Researcher: The target is the general transcription and DNA repair factor IIH subunit TFB5, from Sordariomycetes. The binder is a nanobody, and residues are numbered sequentially along each chain.

Target sequence: MPRAIRGVLIECDPSIKSIIVNIDSKNHDYIIEDLDEERVVVKENMVALLKQKLEDRLKENLPPAQNQAPSEDEKDKNPTASQTQASPSPSP

Starting nanobody sequence: QVQLVESGGGLVRTGGSLRLSCAASGSISGPNVIKWYRQAPGLQREWIATIFRGGEIDYASSVEGRFTGSRENEETVYLYLNNLEPEDTAVYYCEVLSFGTFRTYWGQGTQVTVSS

The two are predicted to dock like this:
Amino acid sequence: MPRAIRGVLIECDPSIKSIIVNIDSKNHDYIIEDLDEERVVVKENMVALLKQKLEDRLKENLPPAQNQAPSEDEKDKNPTASQTQASPSPSP
Amino acid sequence: QVQLVESGGGLVRTGGSLRLSCAASGSISGPNVIKWYRQAPGLQREWIATIFRGGEIDYASSVEGRFTGSRENEETVYLYLNNLEPEDTAVYYCEVLSFGTFRTYWGQGTQVTVSS
């Protein structure tokens, strides 16, 4: 196993997942595998930098809409008109 | 796992003040970002403030100047609600983004009721 890439599974809210994917899109330095809206495998040695980049993104002038998709306290129902209802990630 | 407990809600008259707290237990002590939200019955949840790891705070324009957040430590933050109006009546929630797990956690909420 001379060169194994260790991955860390990250399970997070879709809003956080979207930011992680955006961070990775520039050079693809972080993500090993994008599993679904709430799960992504990231290179273990990049996790610390990812945390820093994530907080930097939260401090930037990003539109609140990316952070306004909290999955829970909305009317916890599947809106028929909205096709974006993924798993509610009701992780409390 | 992680438990978040909001407290400090109650009944207060217009113009009054309250201090809400958000206290985390379990393994989310460590770097985190805490957000405050509120939700009145029948309305969408509204973001109020974000408290970052170093204590920097962003506020929604609807509460800027009246609400003040502070971080006591990695487990406890406060939200000071001043000059309350009946329109501030809502259940107030905190959400913690743990950088140890990259997961978010929600509390049960605390009711704030502002009477005229």

Modeller: Everything said here about structure or binding is a computed prediction; none of it comes from a laboratory measurement.

Researcher: The first step pairs D58->T in CDR2 with R103->A in CDR3. In the starting design, D58 only grazes the target's L58, and R103 only grazes the target's E11. Is predicted binding impaired by this pair?

Modeller: Yes, severely impaired, by prediction, so the start remains the current lead. The model finds no reliable placement for the variant, leaving no new contacts to read. Alanine does remove a positive charge from near the acidic E11, which may hurt, but such light contacts don't explain so large a drop.

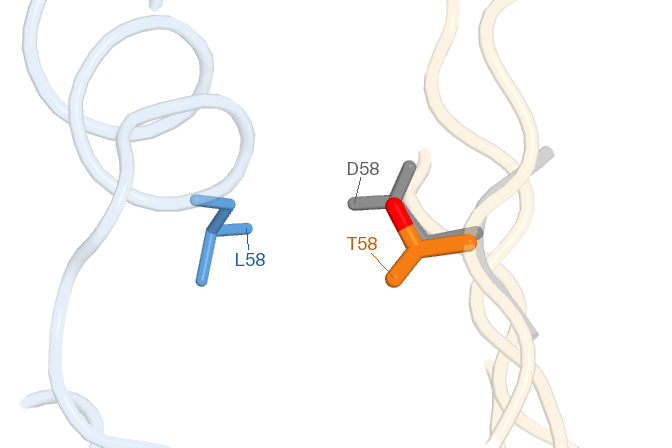
Close-up of D58->T, with the old side chain in gray, the new one in orange and the target's L58 in blue, the variant laid onto the earlier design's pose. Here and below, any dashes link polar atoms that lie close in one sampled model; the text goes by what most predictions agree on, which may be fewer bonds.

Researcher: Next come R53->Y in CDR2 and Y105->H in CDR3. R53 packs against the target's E55, forms a salt bridge with it and hydrogen-bonds to it through its backbone. Y105 has no lasting target contact. Estimate whether the pair improves, impairs or maintains binding.

Modeller: Likely impairs, the predictions say, and the start stays in the lead. Again the variant's pose can't be trusted. Tyrosine has no positive charge to pair with E55, so losing the salt bridge is a plausible cause, though the two mutations aren't separated.

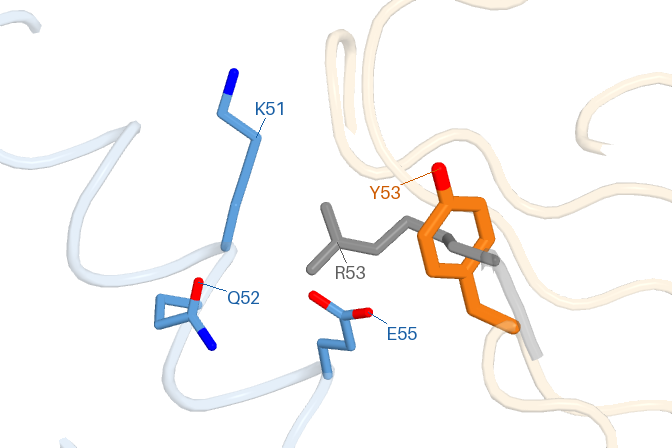
Close-up of R53->Y, with the target's K51, Q52 and E55.

Researcher: On the starting design again, this step makes D58->E in CDR2 and F102->W in CDR3. D58 grazes the target's L58, while F102 packs against I10, L50, K51 and L54 of the target. Choose one label for the pair: beneficial, detrimental or neutral.

Modeller: Beneficial, as predicted, and both mutations carry forward. W102 keeps all of F102's contacts, adds the target's C12 and I20, and forms a backbone-to-backbone hydrogen bond with D13. E58 now packs on the target's L62. The pose shifts too: W47 reaches P63 and R53 reaches K51, while F99 leaves E55. Tryptophan's larger aromatic surface probably helps in this greasy pocket, but E58 may share the credit.

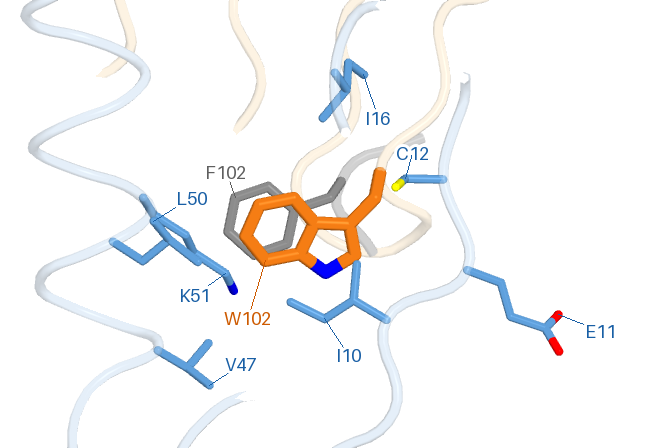
Close-up of F102->W, with the target's I10, E11, C12, I16, V47, L50 and K51.

Researcher: With E58 and W102 in place, the next step changes two CDR2 residues, F52->R and E56->R. F52 packs on the target's E55, L58 and K59, and E56 forms a salt bridge with K59. Does the pair leave predicted binding unchanged?

Modeller: No, predicted binding goes down, and by a wide margin. The current lead is kept. No dependable pose emerges, so the new side chains' contacts are unknown. Arginine at 56 would put a positive charge near the positive K59, where repulsion likely replaces attraction. How much the change at 52 adds is unresolved.

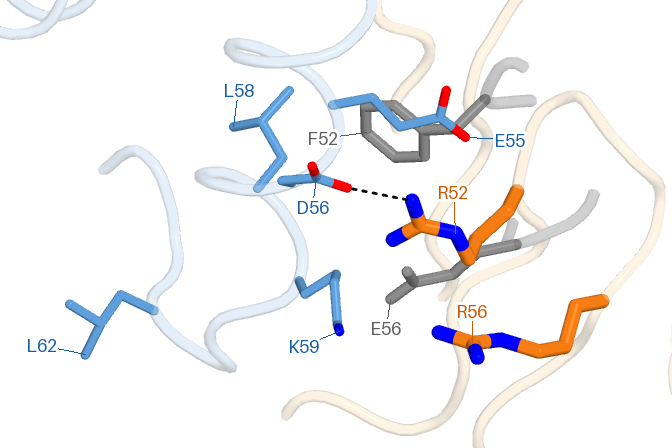
Close-up of F52->R and E56->R, with the target's E55, D56, L58, K59 and L62.

Researcher: Now V33->R in CDR1 joins F52->Y in CDR2. V33 packs on the target's E55 and L58; F52 packs on E55, L58 and K59. Is predicted binding impaired?

Modeller: Yes, impaired, according to the model, so neither mutation is kept. R33 holds on to L58 but not E55, and Y52 holds on to E55 and K59 but not L58. In the shifted pose F99 regains E55, while R53 loses K51. Both mutations add polarity beside the hydrophobic L58, a likely but unseparated cause.

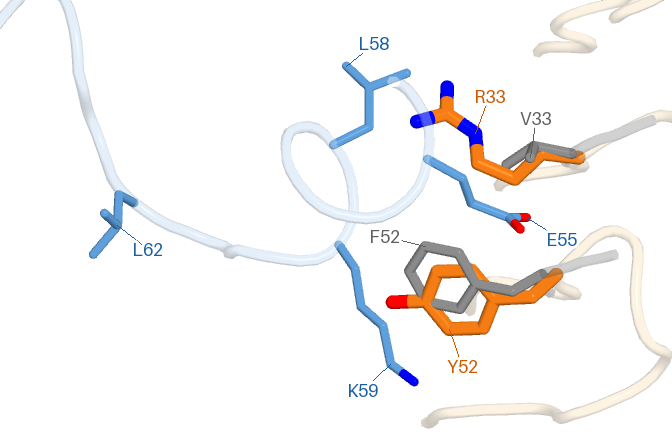
Close-up of F52->Y and V33->R, with the target's E55, L58, K59 and L62.

Researcher: Two CDR3 mutations follow on the current lead, G100->D and T104->Y. G100 has no lasting target contact. T104 hydrogen-bonds to the target's D13 through its backbone and makes a further hydrogen bond to the same residue. Estimate the effect on binding: improves, impairs or maintains?

Modeller: Likely improves, by prediction, and both mutations join the current lead. Y104 keeps the backbone hydrogen bond to D13, gives up the other one and packs on the target's I16. W102 also gains I16, though W47 loses P63. D100 still lacks a lasting contact. The aromatic ring's added hydrophobic contact with I16 is a reasonable explanation, without proving that Y104 acts alone.

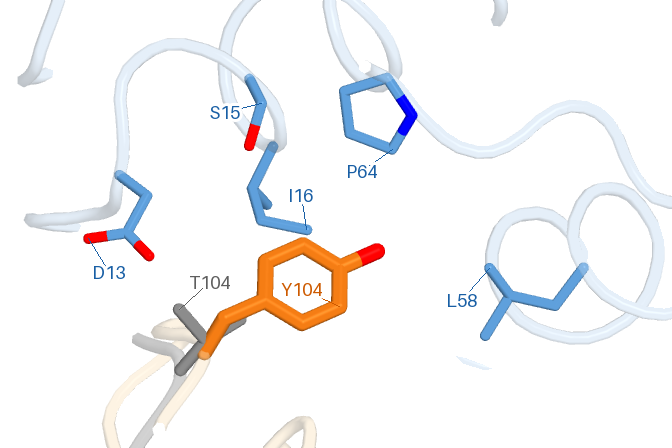
Close-up of T104->Y, with the target's D13, S15, I16, L58 and P64.

Researcher: The next step takes G54->N in CDR2 and R103->K in CDR3. G54 lightly touches the target's E55. R103 now packs on C12 and D13 and forms a salt bridge with D13. Beneficial, detrimental or neutral?

Modeller: Detrimental, the predictions suggest, and the current lead doesn't change. K103 still packs on C12 and D13, but its salt bridge with D13 is gone. N54 merely brushes K59. Lysine is also positively charged, so the loss isn't one of charge itself; the missing ion pair is the clearest difference, with N54's part unknown.

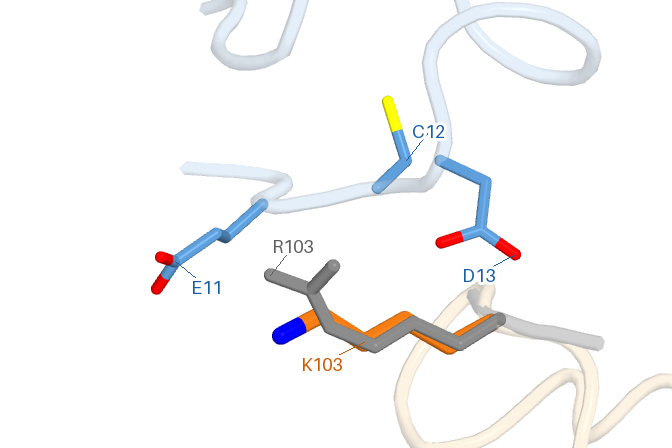
Close-up of R103->K, with the target's E11, C12 and D13.

Researcher: At the same CDR3 position, R103->G now comes with E58->Q in CDR2. R103 has its salt bridge with D13 and its packing on C12 and D13, while E58 just brushes the target's K59. Does this pair leave predicted binding unchanged?

Modeller: No, predicted binding drops sharply, and the current lead stands. Q58 does gain contacts: its side chain hydrogen-bonds to K59's backbone and packs on L62. E56 also packs on K59. But G103 has no lasting contact, W102 loses I16, and Y104 loses its backbone hydrogen bond to D13. Glycine has no side chain to replace arginine's ion pair, which may outweigh the gains.

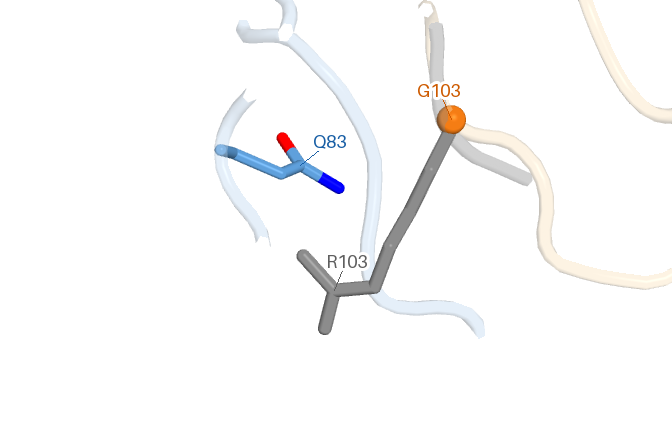
Close-up of R103->G, with the target's Q83, the old binder laid onto the new pose.

Researcher: Two more CDR3 mutations, L97->F and Y104->G, are made on the current lead. L97 packs on the target's I16. Y104 packs there too and hydrogen-bonds to D13 through its backbone. Is predicted binding impaired?

Modeller: Yes, heavily impaired in the predictions; both mutations are dropped. The modelled complex is too uncertain to interpret contact by contact. Glycine removes the aromatic side chain that meets I16, a likely loss, but the effect of F97 can't be told apart from it.

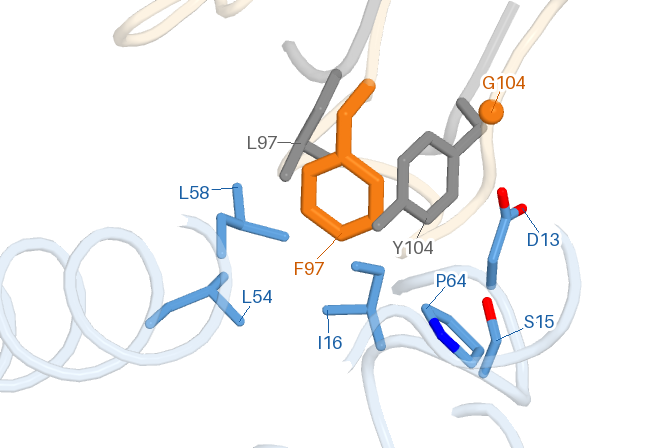
Close-up of L97->F and Y104->G, with the target's D13, S15, I16, L54, L58 and P64, the variant laid onto the earlier design's pose.

Researcher: This step returns to R53->Y in CDR2, now with Y104->F in CDR3. R53 packs on the target's K51 and E55, hydrogen-bonds to Q52, and holds E55 through a backbone hydrogen bond and a salt bridge. Y104 packs on I16 and hydrogen-bonds to D13 through its backbone. Estimate the effect: improved, impaired or maintained binding?

Modeller: Likely impaired, and by a large predicted margin. The current lead is unchanged. There is no settled pose from which to read replacement contacts. Phenylalanine stays aromatic at 104, whereas tyrosine at 53 gives up the charge that pairs with E55. That makes the change at 53 the likelier problem, but not a proven one.

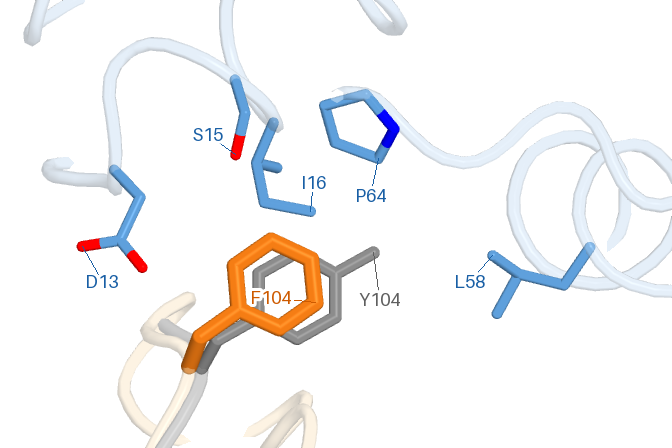
Close-up of Y104->F, with the target's D13, S15, I16, L58 and P64, the variant laid onto the earlier design's pose.

Researcher: R53->Y appears again, this time beside F52->D, both in CDR2. F52 packs on the target's E55, L58 and K59; R53 has the same contacts with K51, Q52 and E55 as before. Choose a label: beneficial, detrimental or neutral.

Modeller: Detrimental, strongly so by prediction, and neither mutation carries forward. The model can't place this variant with confidence. Together the changes put an acid where a hydrophobic ring meets L58 and remove the positive charge facing E55. Both are plausible harms, and the step can't divide the blame.

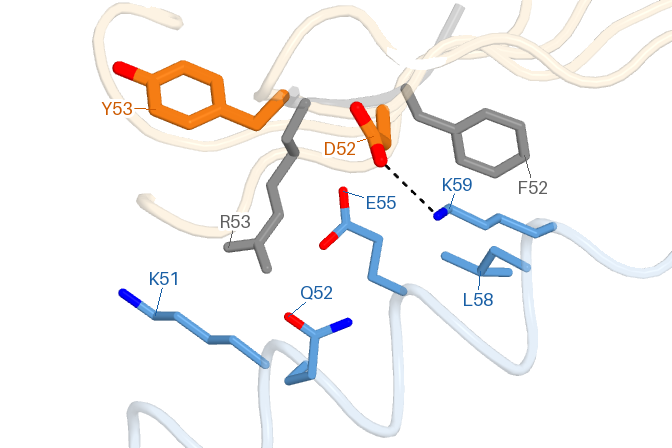
Close-up of F52->D and R53->Y, with the target's K51, Q52, E55, L58 and K59.

Researcher: A single mutation comes next, E58->R in CDR2. In the current lead, E58 only brushes the target's K59. Does it leave predicted binding unchanged?

Modeller: No, predicted binding goes up, and R58 enters the current lead. It packs on the target's L62, P64 and A65, and its side chain hydrogen-bonds to P63's backbone. W47 gains L62 and P63, and F52 gains L62. As the only mutation, R58 earns the credit here, probably because its longer side chain reaches more of this loop.

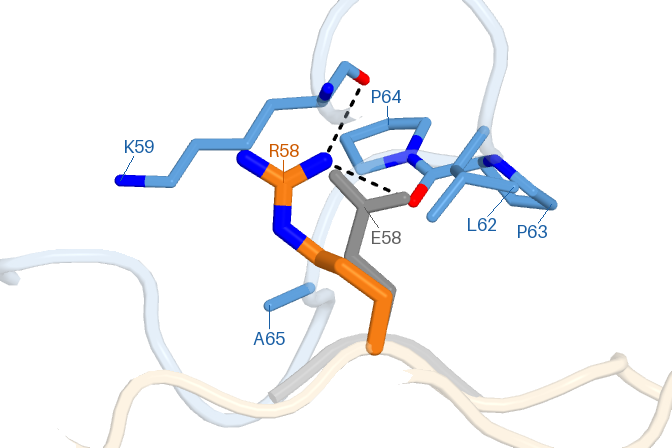
Close-up of E58->R, with the target's K59, L62, P63, P64 and A65, the old binder laid onto the new pose.

Researcher: On that lead, K35->F in CDR1 is paired with T101->R in CDR3. K35 has no lasting target contact, and T101 just grazes the target's E11 and C12. Is predicted binding impaired?

Modeller: Not at all; it's predicted to improve, and both mutations are retained. F35 packs on the target's L58, while R101 only grazes E11. Elsewhere W47 gains P64, D100 forms a salt bridge with K51, and R58 loses A65. A hydrophobic ring suits L58 better than a charged lysine would, so F35 is the more visible contributor, though R101 can't be excluded.

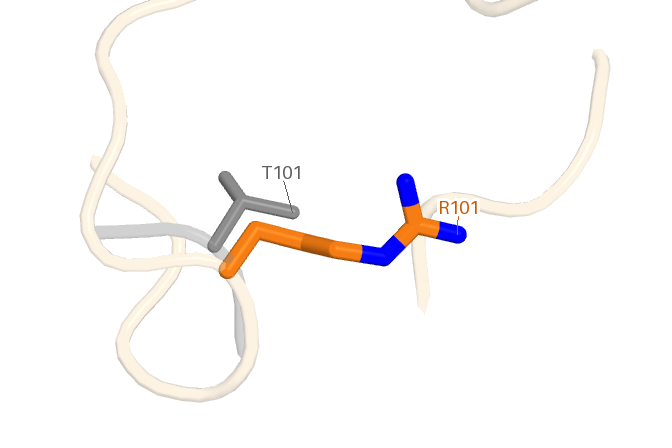
Close-up of T101->R, where no target residue lies near enough to be drawn, the old binder laid onto the new pose.

Researcher: Now G54->N in CDR2 is combined with F99->W in CDR3. G54 lightly touches the target's E55. F99 packs on K51, L54 and E55 and hydrogen-bonds to K51 through its backbone. Does the pair improve, impair or maintain binding?

Modeller: Likely impairs, with a large predicted drop, so the current lead holds. W99 still packs on K51, L54 and E55 and gains a hydrogen bond to E55, but the backbone hydrogen bond to K51 disappears. N54 barely meets K59. Tryptophan's extra bulk may fit poorly, yet the contacts alone don't account for the size of the loss.

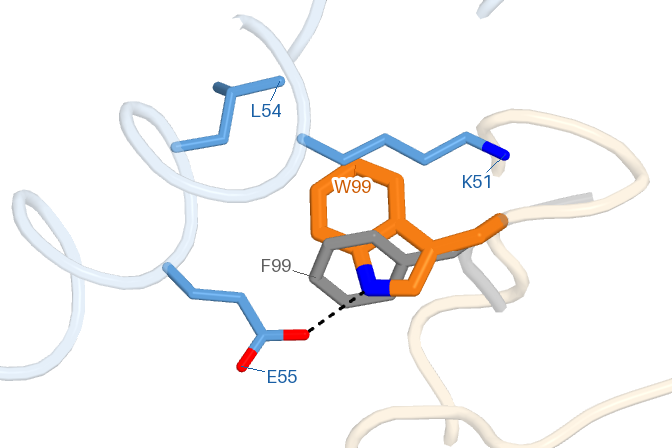
Close-up of F99->W, with the target's K51, L54 and E55.

Researcher: Next are F52->W in CDR2 and F99->D in CDR3. F52 packs on the target's E55, L58, K59 and L62. F99 has its packing on K51, L54 and E55 and its backbone hydrogen bond to K51. Beneficial, detrimental or neutral?

Modeller: Detrimental, and the predicted loss is large; the current lead is untouched. The pose is unreliable, so neither replacement's contacts can be described. An acid at 99 would sit poorly beside hydrophobic L54 and acidic E55, a likely factor. Whether W52 also hurts remains open.

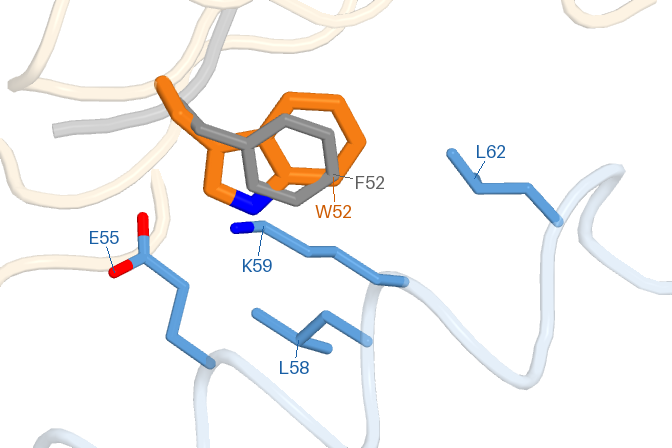
Close-up of F52->W, with the target's E55, L58, K59 and L62, the variant laid onto the earlier design's pose.

Researcher: F99->W returns, now with R58->Y in CDR2. R58 packs on the target's L62, and F99 has the same contacts as in the previous step. Does this pair leave predicted binding unchanged?

Modeller: No, it goes down markedly in the predictions, and both mutations are rejected. Y58 packs on K59 and L62. W99 again keeps F99's packing and gains a hydrogen bond to E55, without the backbone bond to K51. R53 also loses its backbone hydrogen bond to E55, and D100 loses its salt bridge with K51. Those polar losses may matter, but the pair leaves their cause unresolved.

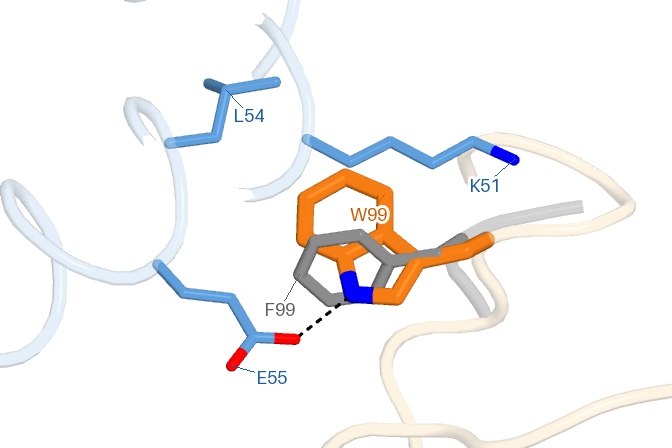
Close-up of F99->W, with the target's K51, L54 and E55.

Researcher: Which design is best overall, and what separates it from the start?

Modeller: The one completed by K35->F and T101->R. It's predicted to bind far better than the start, from which it differs by F35, R58, D100, R101, W102 and Y104.

Final nanobody sequence: QVQLVESGGGLVRTGGSLRLSCAASGSISGPNVIFWYRQAPGLQREWIATIFRGGEIRYASSVEGRFTGSRENEETVYLYLNNLEPEDTAVYYCEVLSFDRWRYYWGQGTQVTVSS

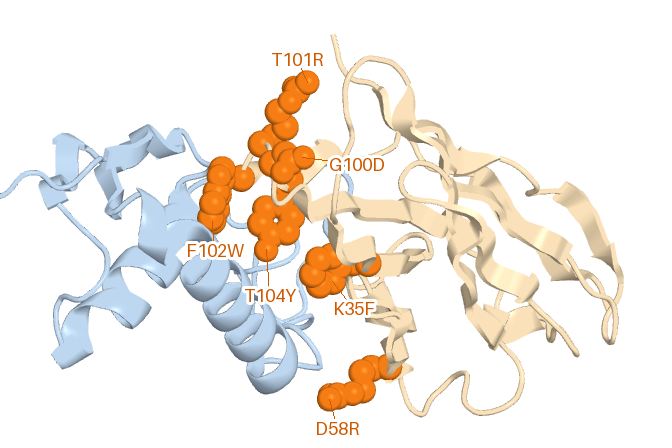
The whole final complex, with the target in pale blue, the binder in pale orange and the side chains that differ from the start as orange spheres.

Researcher: What does this target want from a binder?

Modeller: The predictions favor hydrophobic side chains over its greasy surface, with charges placed opposite their partners. In CDR3, W102 covers I10, C12, I20, L50, K51 and L54 of the target, while L97 and Y104 meet I16. F99 belongs against K51, L54 and E55; both tryptophan and aspartate there accompany large predicted losses, always with a second mutation.

In CDR1 and CDR2, V33, F35 and F52 suit the stretch around E55 and L58. Arginine, tyrosine, aspartate and tryptophan at 52 all appear in losing pairs, so keeping phenylalanine is the safer choice, though none is tested alone.

Researcher: And the charges?

Modeller: Keep R53 facing E55, E56 facing K59 and R103 facing D13. Avoid reversing the charge at 56, or giving up the ion pairs at 53 and 103; each such change accompanies a predicted loss, again in pairs. D100 can pair with K51, but its own value isn't isolated.

At 58, arginine has the clearest support: it improves on glutamate as a single mutation and reaches the loop around L62. Asparagine at 54 loses twice, but its faint contacts and changing partners leave no firm rule. Nor does R101, which barely meets the target, show a clear benefit of its own.